# Shaping a nanobody against RaiA

The nanobody covers an acid-rich helical face of the ribosome-associated translation inhibitor RaiA, from the FCB group of bacteria, along with hydrophobic residues near the target's N-terminus.

Target sequence: MAVRINSRHTKLSDKTKDHIENACAKLDHFFDGIIDCEVVLERRKKHGTAVEIIVKVPHQTLVGRAESEDDNLFKSIDDAGDRVGTQLKKYHDKLVEHR

Starting nanobody: EVQLVESGGGLVQPGGSLRLSCAASGRTSRIRAMGWYRQAPGKGRELVAGIKLLLGRTGYADSVKGRFTISRDNAKNTLYLQMNSLRPEDTAVYYCAFNKRVSFDTSPDDVDYWGQGTLVTVSS

Structure prediction before any mutation:
Amino acid sequence: MAVRINSRHTKLSDKTKDHIENACAKLDHFFDGIIDCEVVLERRKKHGTAVEIIVKVPHQTLVGRAESEDDNLFKSIDDAGDRVGTQLKKYHDKLVEHR
Amino acid sequence: EVQLVESGGGLVQPGGSLRLSCAASGRTSRIRAMGWYRQAPGKGRELVAGIKLLLGRTGYADSVKGRFTISRDNAKNTLYLQMNSLRPEDTAVYYCAFNKRVSFDTSPDDVDYWGQGTLVTVSS
């Protein structure tokens, strides 16, 4: 799985990059056939950062989105990861069930 | 499982260069970090250089910065360490290490897979 970051209007610290990598690495626990992972961060003008984790699997693209009012970037990354993780679990369960 | 085989070690004079290779076989799709450790006689294994694979970030021990370069060939499942300006204190057995977690800690206890090691001797 390759991970790409698209960060609009902000530079990311090494701690933030570590957090992104850890969140993305957990996605393999749901499905080990992930083709691509893109993390999009967009600084809101006044508040917070919107985080979108876009995961490509065979025949589908799955997306987890989150943002936080208090500019808690790590929580937003974790929430986006959890949301796409739930979709990955459903995707994997559907594949196993029909095979 | 993953099997790692190092090569490229040998005897070299101070100021010389060597390139280490680590060929990986087995199920490497879940590997998230790769690195080189070294162990000098009578000492513990220490991390020399690593790559965090998901974002492609590299890191080096202070003692080798500017002299050593870690790289890999994704198509061949091969990890490299280019060692330039070698010094006698670089003499050690060098180990290839692969990890399912994104990072290497300084402790070798967290490594999932080790190679057998290749000896590098830097001596006049």

All structures and binding effects here are computed, not measured. Numbering runs sequentially along each chain, without an antibody scheme. Mutations are always in the nanobody, and each variant is made from and compared with the current lead, the best design so far.

## Variant 1

Arg32, in the binding loop CDR1, forms a salt bridge with target Asp28. Would arginine 32 to tyrosine tighten or loosen the grip?

Prediction: Tighten it greatly, making this the current lead. Tyr32 hydrogen-bonds to target Asp28 and rests against it and Ala25. The ring probably helps by adding packing while keeping a polar link.

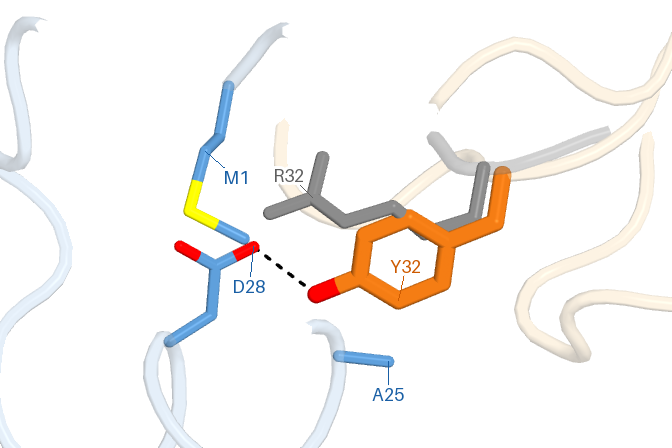
Arginine 32 to tyrosine, old side chain gray and new orange, with target Met1, Ala25 and Asp28 in blue. The close-ups each come from a single predicted structure, whose polar contacts are dashed; only those that persist from model to model count as bonds in the text.

## Variant 2

Arg30 hydrogen-bonds to the backbone of target Asp28; binder Gly56 and Ser103 make no lasting contact. Would skipping the combination of arginine 30 to histidine, glycine 56 to serine and serine 103 to proline mean missing a better binder?

Prediction: Yes, it binds better, and all three mutations carry forward. His30 lies against target Asp28 and His29 and hydrogen-bonds to Asp32. Binder Ser56 stays free, while Pro103 grazes target Asp18. No single mutation can be credited.

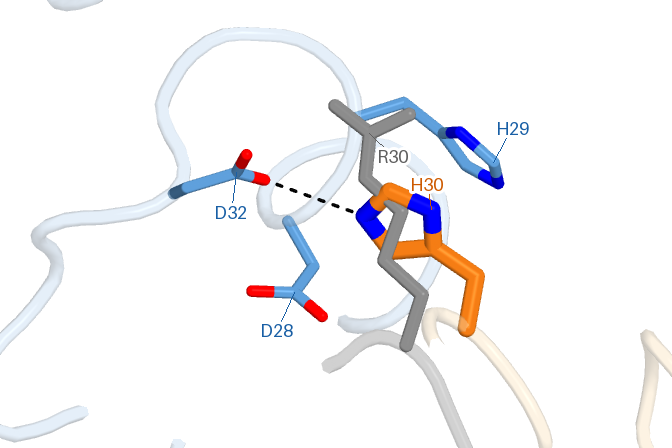
Arginine 30 to histidine, with target Asp28, His29 and Asp32.

## Variant 3

Arg101, in CDR3, only brushes target Asn22. Is the arginine 101 to aspartate variant worse at binding than the current lead?

Prediction: Yes, far worse. Asp101 makes no stable contact, and neighboring Val102 loses contacts with target Asp18 and Asn22. Reversing a positive charge near this acidic surface may cause repulsion.

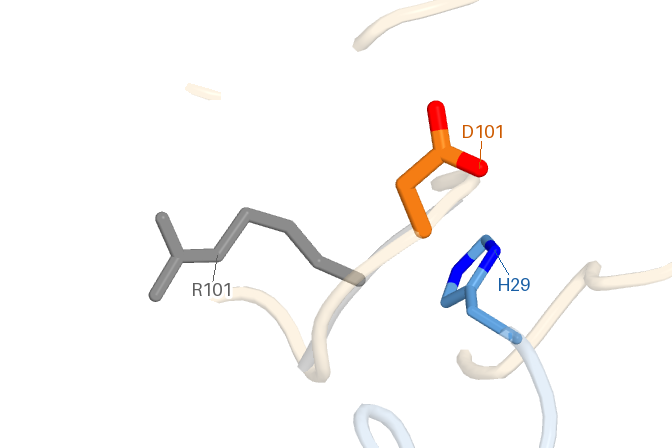
Arginine 101 to aspartate, with target His29 and the old binder overlaid on the new pose.

## Variant 4

Tyr32 touches target Ala25 and hydrogen-bonds to Asp28. What is the net effect of tyrosine 32 to arginine?

Prediction: A net loss in binding. Arg32 touches target Ala25 and restores the Asp28 salt bridge, but binder His30 loses its packing. The ring seems to support this patch better than a flexible, charged chain.

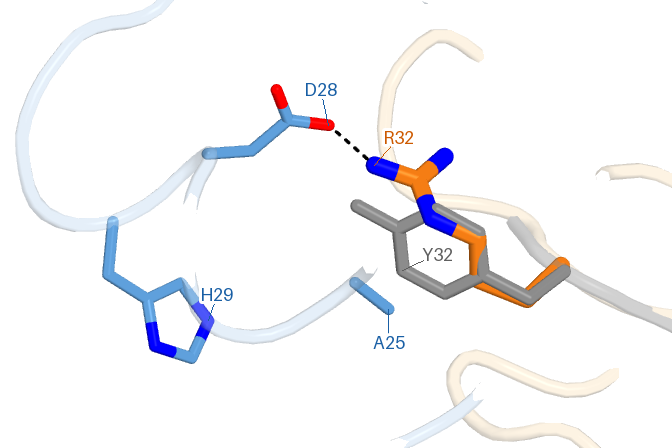
Tyrosine 32 to arginine, with target Ala25, Asp28 and His29.

## Variant 5

Arg57, in CDR2, lies against target Lys17 and forms salt bridges with Asp18 and Glu21. Would arginine 57 to leucine tighten or loosen the grip?

Prediction: Loosen it sharply. No reliable bound arrangement emerges, plausibly because leucine cannot pair with those acids.

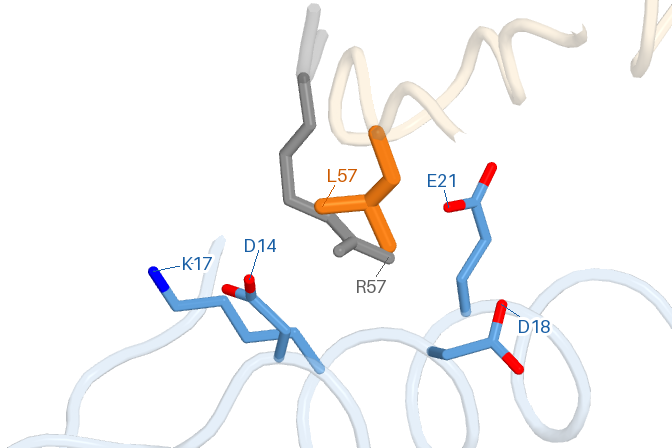
Arginine 57 to leucine, with target Asp14, Lys17, Asp18 and Glu21.

## Variant 6

His30 contacts target Asp28, His29 and Asp32; binder Leu54 and Leu55 cover a patch including target Met1, Val3 and Ile5. Would passing over histidine 30 to phenylalanine, leucine 54 to proline and leucine 55 to isoleucine, made together, forfeit a better binder?

Prediction: No, binding declines steeply. The modelled complex is too uncertain to show which mutation is responsible.

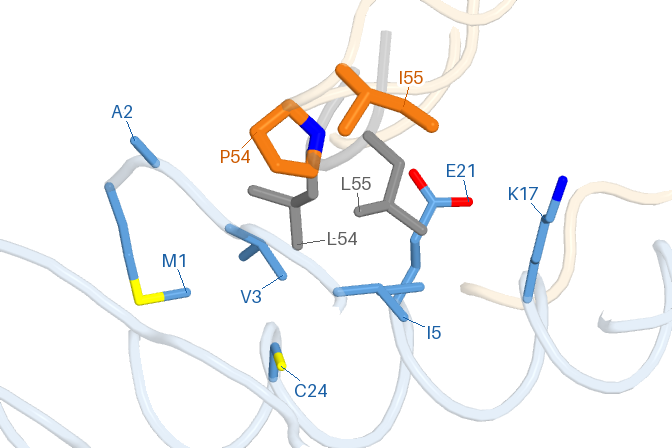
Leucine 54 to proline and leucine 55 to isoleucine, overlaid on the earlier pose, with target Met1, Val3, Ile5 and Glu21.

## Variant 7

Leu53 grazes target Glu21, while Leu54 nestles among target Met1, Val3, Glu21, Cys24 and Ala25. Is binding worse with leucine 53 to valine plus leucine 54 to proline?

Prediction: Yes, much worse. Val53 holds no contact, and Pro54 keeps only target Val3 and Glu21. Reduced hydrophobic coverage is a likely cause, though either mutation could contribute.

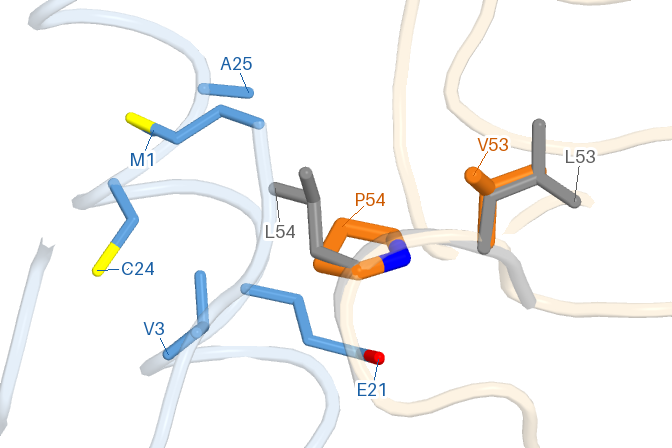
Leucine 53 to valine and leucine 54 to proline, with target Met1, Val3, Glu21 and Ala25.

## Variant 8

Neither Asn99 nor Thr106, both in CDR3, consistently touches the target. What is the net effect of asparagine 99 to alanine with threonine 106 to glycine?

Prediction: A net gain in binding, and both join the current lead. Neither new residue engages the target, so direct contacts do not explain it. Elsewhere, Tyr32 reaches target His29 and Arg57 reaches target Asp14, while binder Leu54 and Leu55 lose backbone hydrogen bonds to target Glu21.

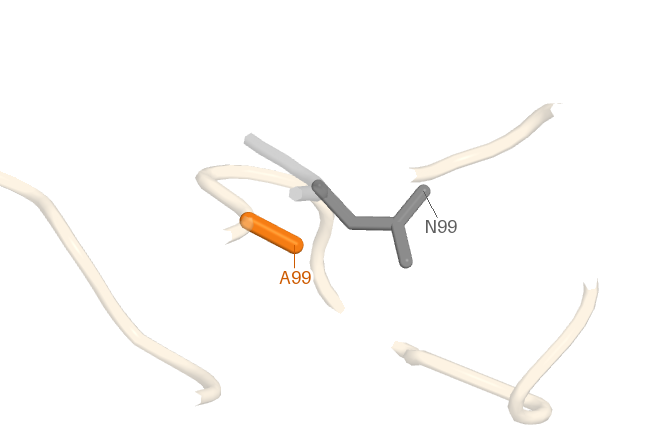
Asparagine 99 to alanine, with no target residue close enough to draw.

## Variant 9

Arg57 now pairs with target Asp14, Asp18 and Glu21. Would arginine 57 to proline tighten or loosen the grip?

Prediction: Loosen it greatly, leaving no dependable placement on the target. As with leucine, the missing charge probably matters, and proline may also distort the backbone.

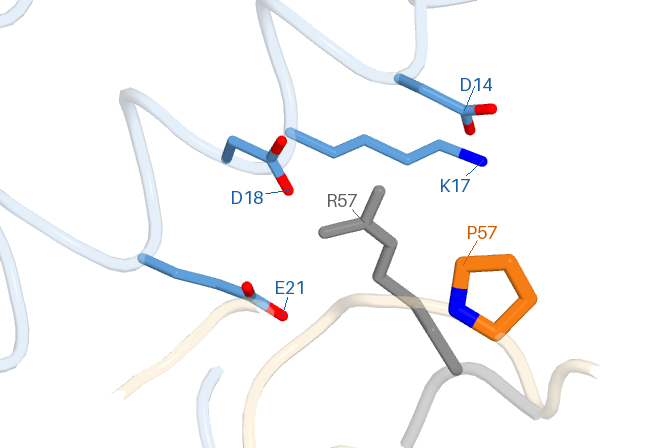
Arginine 57 to proline, overlaid on the earlier pose, with target Asp14, Lys17, Asp18 and Glu21.

## Variant 10

Tyr32 covers target Ala25, Asp28 and His29; binder Leu55 covers target Val3, Ile5, Lys17 and Glu21. Would dropping tyrosine 32 to histidine plus leucine 55 to lysine mean missing a better binder?

Prediction: No, binding falls sharply. His32 retains only target Ala25, and Lys55 just skims target Ile5. A smaller ring and a charge at a hydrophobic patch may both hurt.

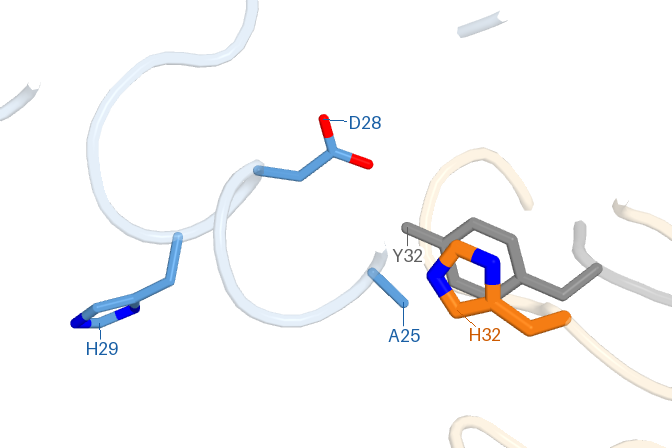
Tyrosine 32 to histidine, with target Ala25, Asp28 and His29.

## Variant 11

His30 and Tyr32 both hydrogen-bond to target Asp28, and Leu55 meets target Val3 and Ile5. Is the variant combining histidine 30 to tyrosine, tyrosine 32 to phenylalanine and leucine 55 to serine a worse binder?

Prediction: Yes, by a wide margin. Tyr30 disengages, Phe32 touches only target Ala25, and Ser55 hydrogen-bonds to target Glu21 but leaves the hydrophobic patch. The new polar links apparently cannot offset the combined losses.

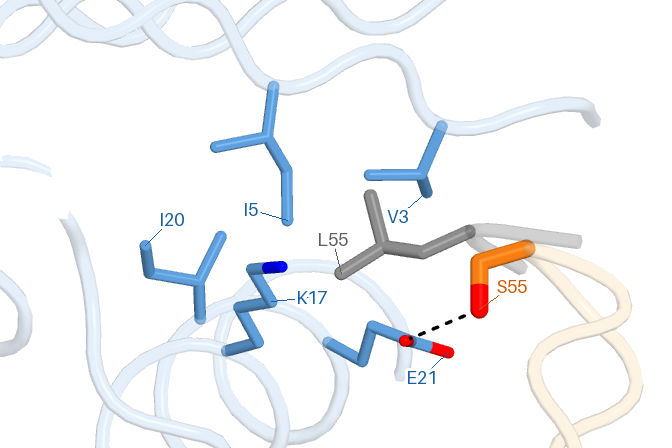
Leucine 55 to serine, with target Val3, Ile5, Lys17 and Glu21.

## Variant 12

Leu54 contacts target Met1, Val3, Glu21 and Ala25; binder Val102 sits against target Glu21, Asn22 and Ala25. What is the net effect of leucine 54 to threonine with valine 102 to alanine?

Prediction: A large net loss in binding, with no trustworthy model of the complex. Both side chains shrink, which may leave too little nonpolar surface to bury.

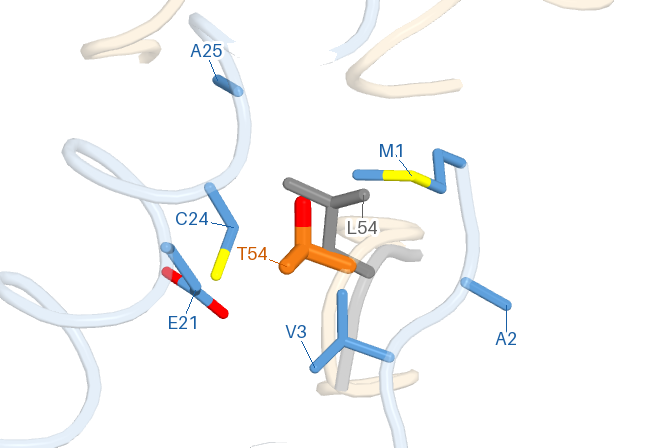
Leucine 54 to threonine, with target Met1, Val3, Glu21 and Ala25.

## Variant 13

Tyr32 spans target Ala25, Asp28 and His29, while Val102 meets target Glu21, Asn22 and Ala25. Would tyrosine 32 to leucine plus valine 102 to isoleucine tighten or loosen the grip?

Prediction: Loosen it. Leu32 keeps only target Ala25, and Ile102 contacts target Asp18 and Asn22. Binder Asp105 also nears target Asp18, so repulsion may add to the cost of losing the ring.

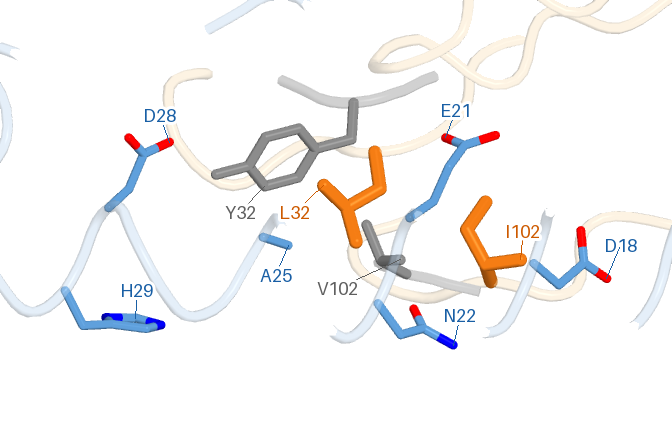
Tyrosine 32 to leucine and valine 102 to isoleucine, with target Asp18, Asn22, Ala25 and Asp28.

## Variant 14

Leu54 and Leu55 cover the target's hydrophobic patch, and Pro103 rests on target Asp18. Would omitting the combination of leucine 54 to aspartate, leucine 55 to asparagine and proline 103 to isoleucine forfeit a better binder?

Prediction: No, binding declines severely, and no convincing complex forms. Polar groups probably suit that patch poorly, although the effect of binder position 103 cannot be separated.

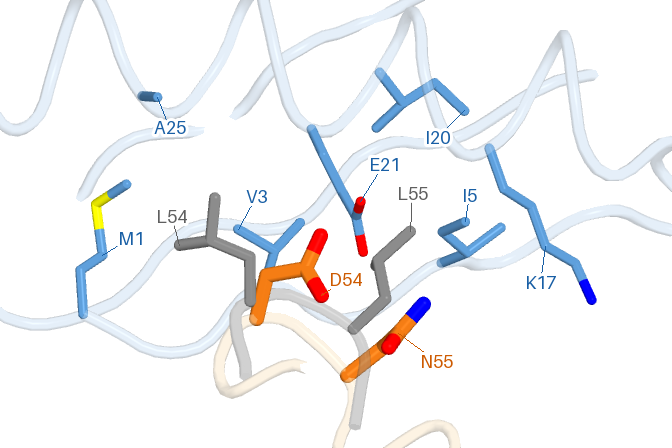
Leucine 54 to aspartate and leucine 55 to asparagine, overlaid on the earlier pose, with target Met1, Val3, Ile5 and Glu21.

## Variant 15

In the current lead, which now carries Ala99 and Gly106, Tyr32 touches target Ala25, Asp28 and His29. Is tyrosine 32 to arginine worse for binding in this setting?

Prediction: Yes, worse again. Arg32 keeps target Ala25 and pairs with Asp28, but both it and binder His30 lose target His29. The salt bridge seems not to replace the ring's broader fit.

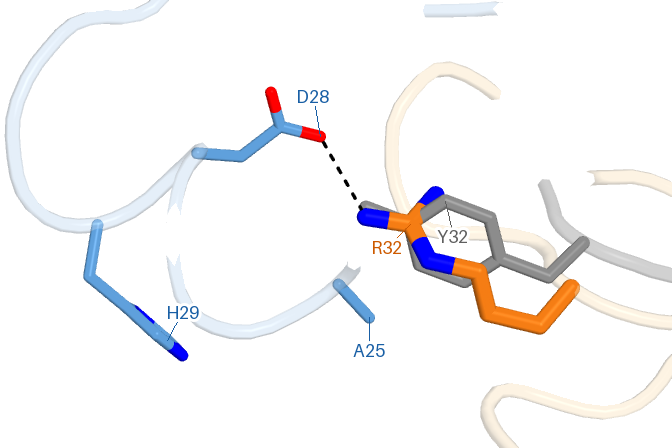
Tyrosine 32 to arginine, with target Ala25, Asp28 and His29.

## Variant 16

Leu54 contacts target Met1, Val3, Glu21 and Ala25, sharing a backbone hydrogen bond with Val3. What is the net effect of leucine 54 to proline alone?

Prediction: A large net loss in binding. Pro54 touches only target Val3 and Glu21, without that bond. Because the bond survives in variant 7, lost packing is the likelier shared cause.

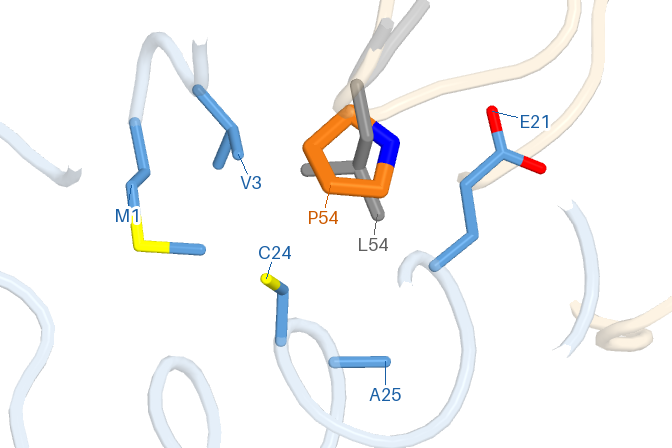
Leucine 54 to proline, with target Met1, Val3, Glu21 and Ala25.

## Variant 17

Leu54 sits by target Met1 and Val3, and Arg57 bridges to target Asp14, Asp18 and Glu21. Would leucine 54 to phenylalanine with arginine 57 to tyrosine tighten or loosen the grip?

Prediction: Loosen it greatly, leaving the binding geometry unresolved. The lost charge could suffice, so phenylalanine's own effect remains unknown.

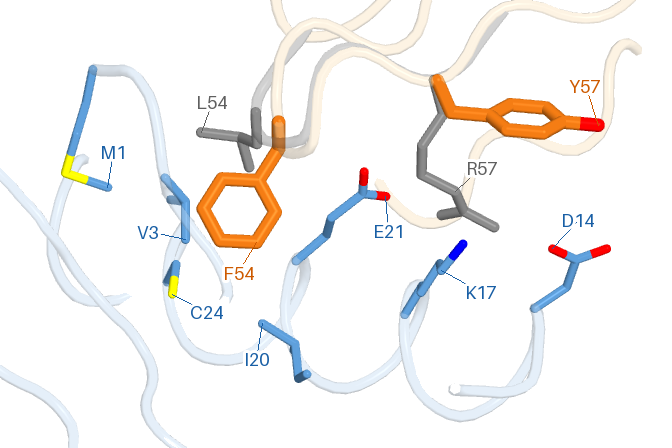
Leucine 54 to phenylalanine and arginine 57 to tyrosine, overlaid on the earlier pose, with target Met1, Val3, Asp14 and Glu21.

## Variant 18

Leu55 touches target Val3, Ile5, Lys17 and Glu21, beside the salt bridges of binder Arg57. Would leaving out leucine 55 to isoleucine plus arginine 57 to methionine mean missing a better binder?

Prediction: No, binding drops steeply. Ile55 keeps the same partners, whereas Met57 retains only target Lys17. This suggests, without proving it, that the missing salt bridges are responsible.

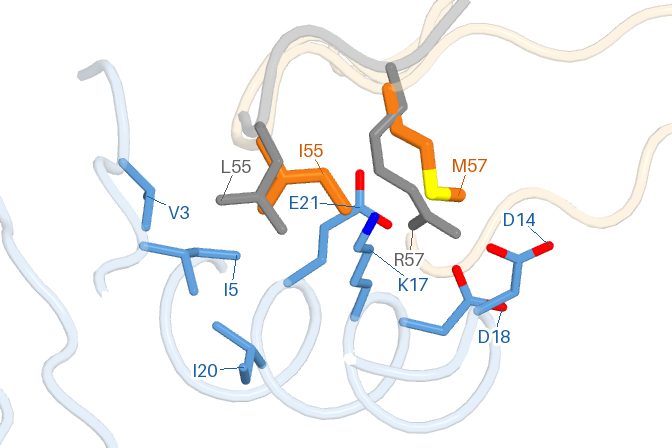
Leucine 55 to isoleucine and arginine 57 to methionine, with target Val3, Ile5, Asp14, Lys17, Asp18 and Glu21.

## The final design

Variant 8 is the best overall, predicted to bind far better than the start through a confidently modelled interface. Its new residues are His30, Tyr32, Ser56, Ala99, Pro103 and Gly106.

Final sequence: EVQLVESGGGLVQPGGSLRLSCAASGRTSHIYAMGWYRQAPGKGRELVAGIKLLLSRTGYADSVKGRFTISRDNAKNTLYLQMNSLRPEDTAVYYCAFAKRVPFDGSPDDVDYWGQGTLVTVSS

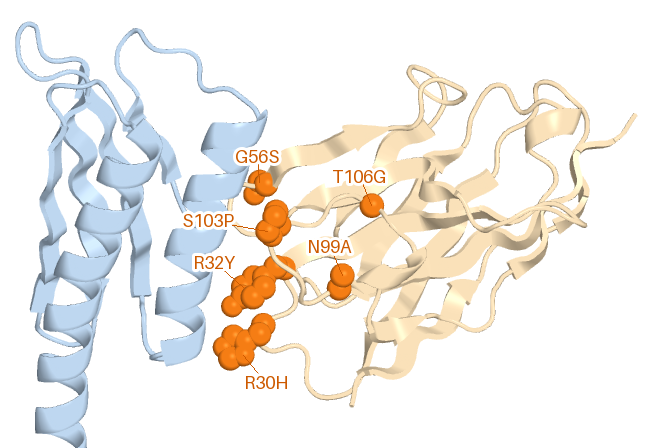
The final complex, target pale blue and binder pale orange, with side chains that differ from the start as orange spheres.

## What RaiA wants from a binder

In CDR2, the predictions favor leucines at 54 and 55 over target Met1, Val3 and Ile5, flanked by positive charges: Lys52 for target Asp18, and Arg57 for target Asp14, Asp18 and Glu21.

In CDR1, they favor a ring that both packs and hydrogen-bonds, with Tyr32 against target Ala25, Asp28 and His29. Binder His30 extends this patch, though its benefit is not isolated. In CDR3, nonpolar Val102 and Pro103 rest on the target helix.

The predictions argue against uncharged replacements for binder Arg57, proline at 54, aspartate at 101 and a return to arginine at 32. Polar residues at 54 or 55 also look unfavorable, although they appear only alongside other mutations.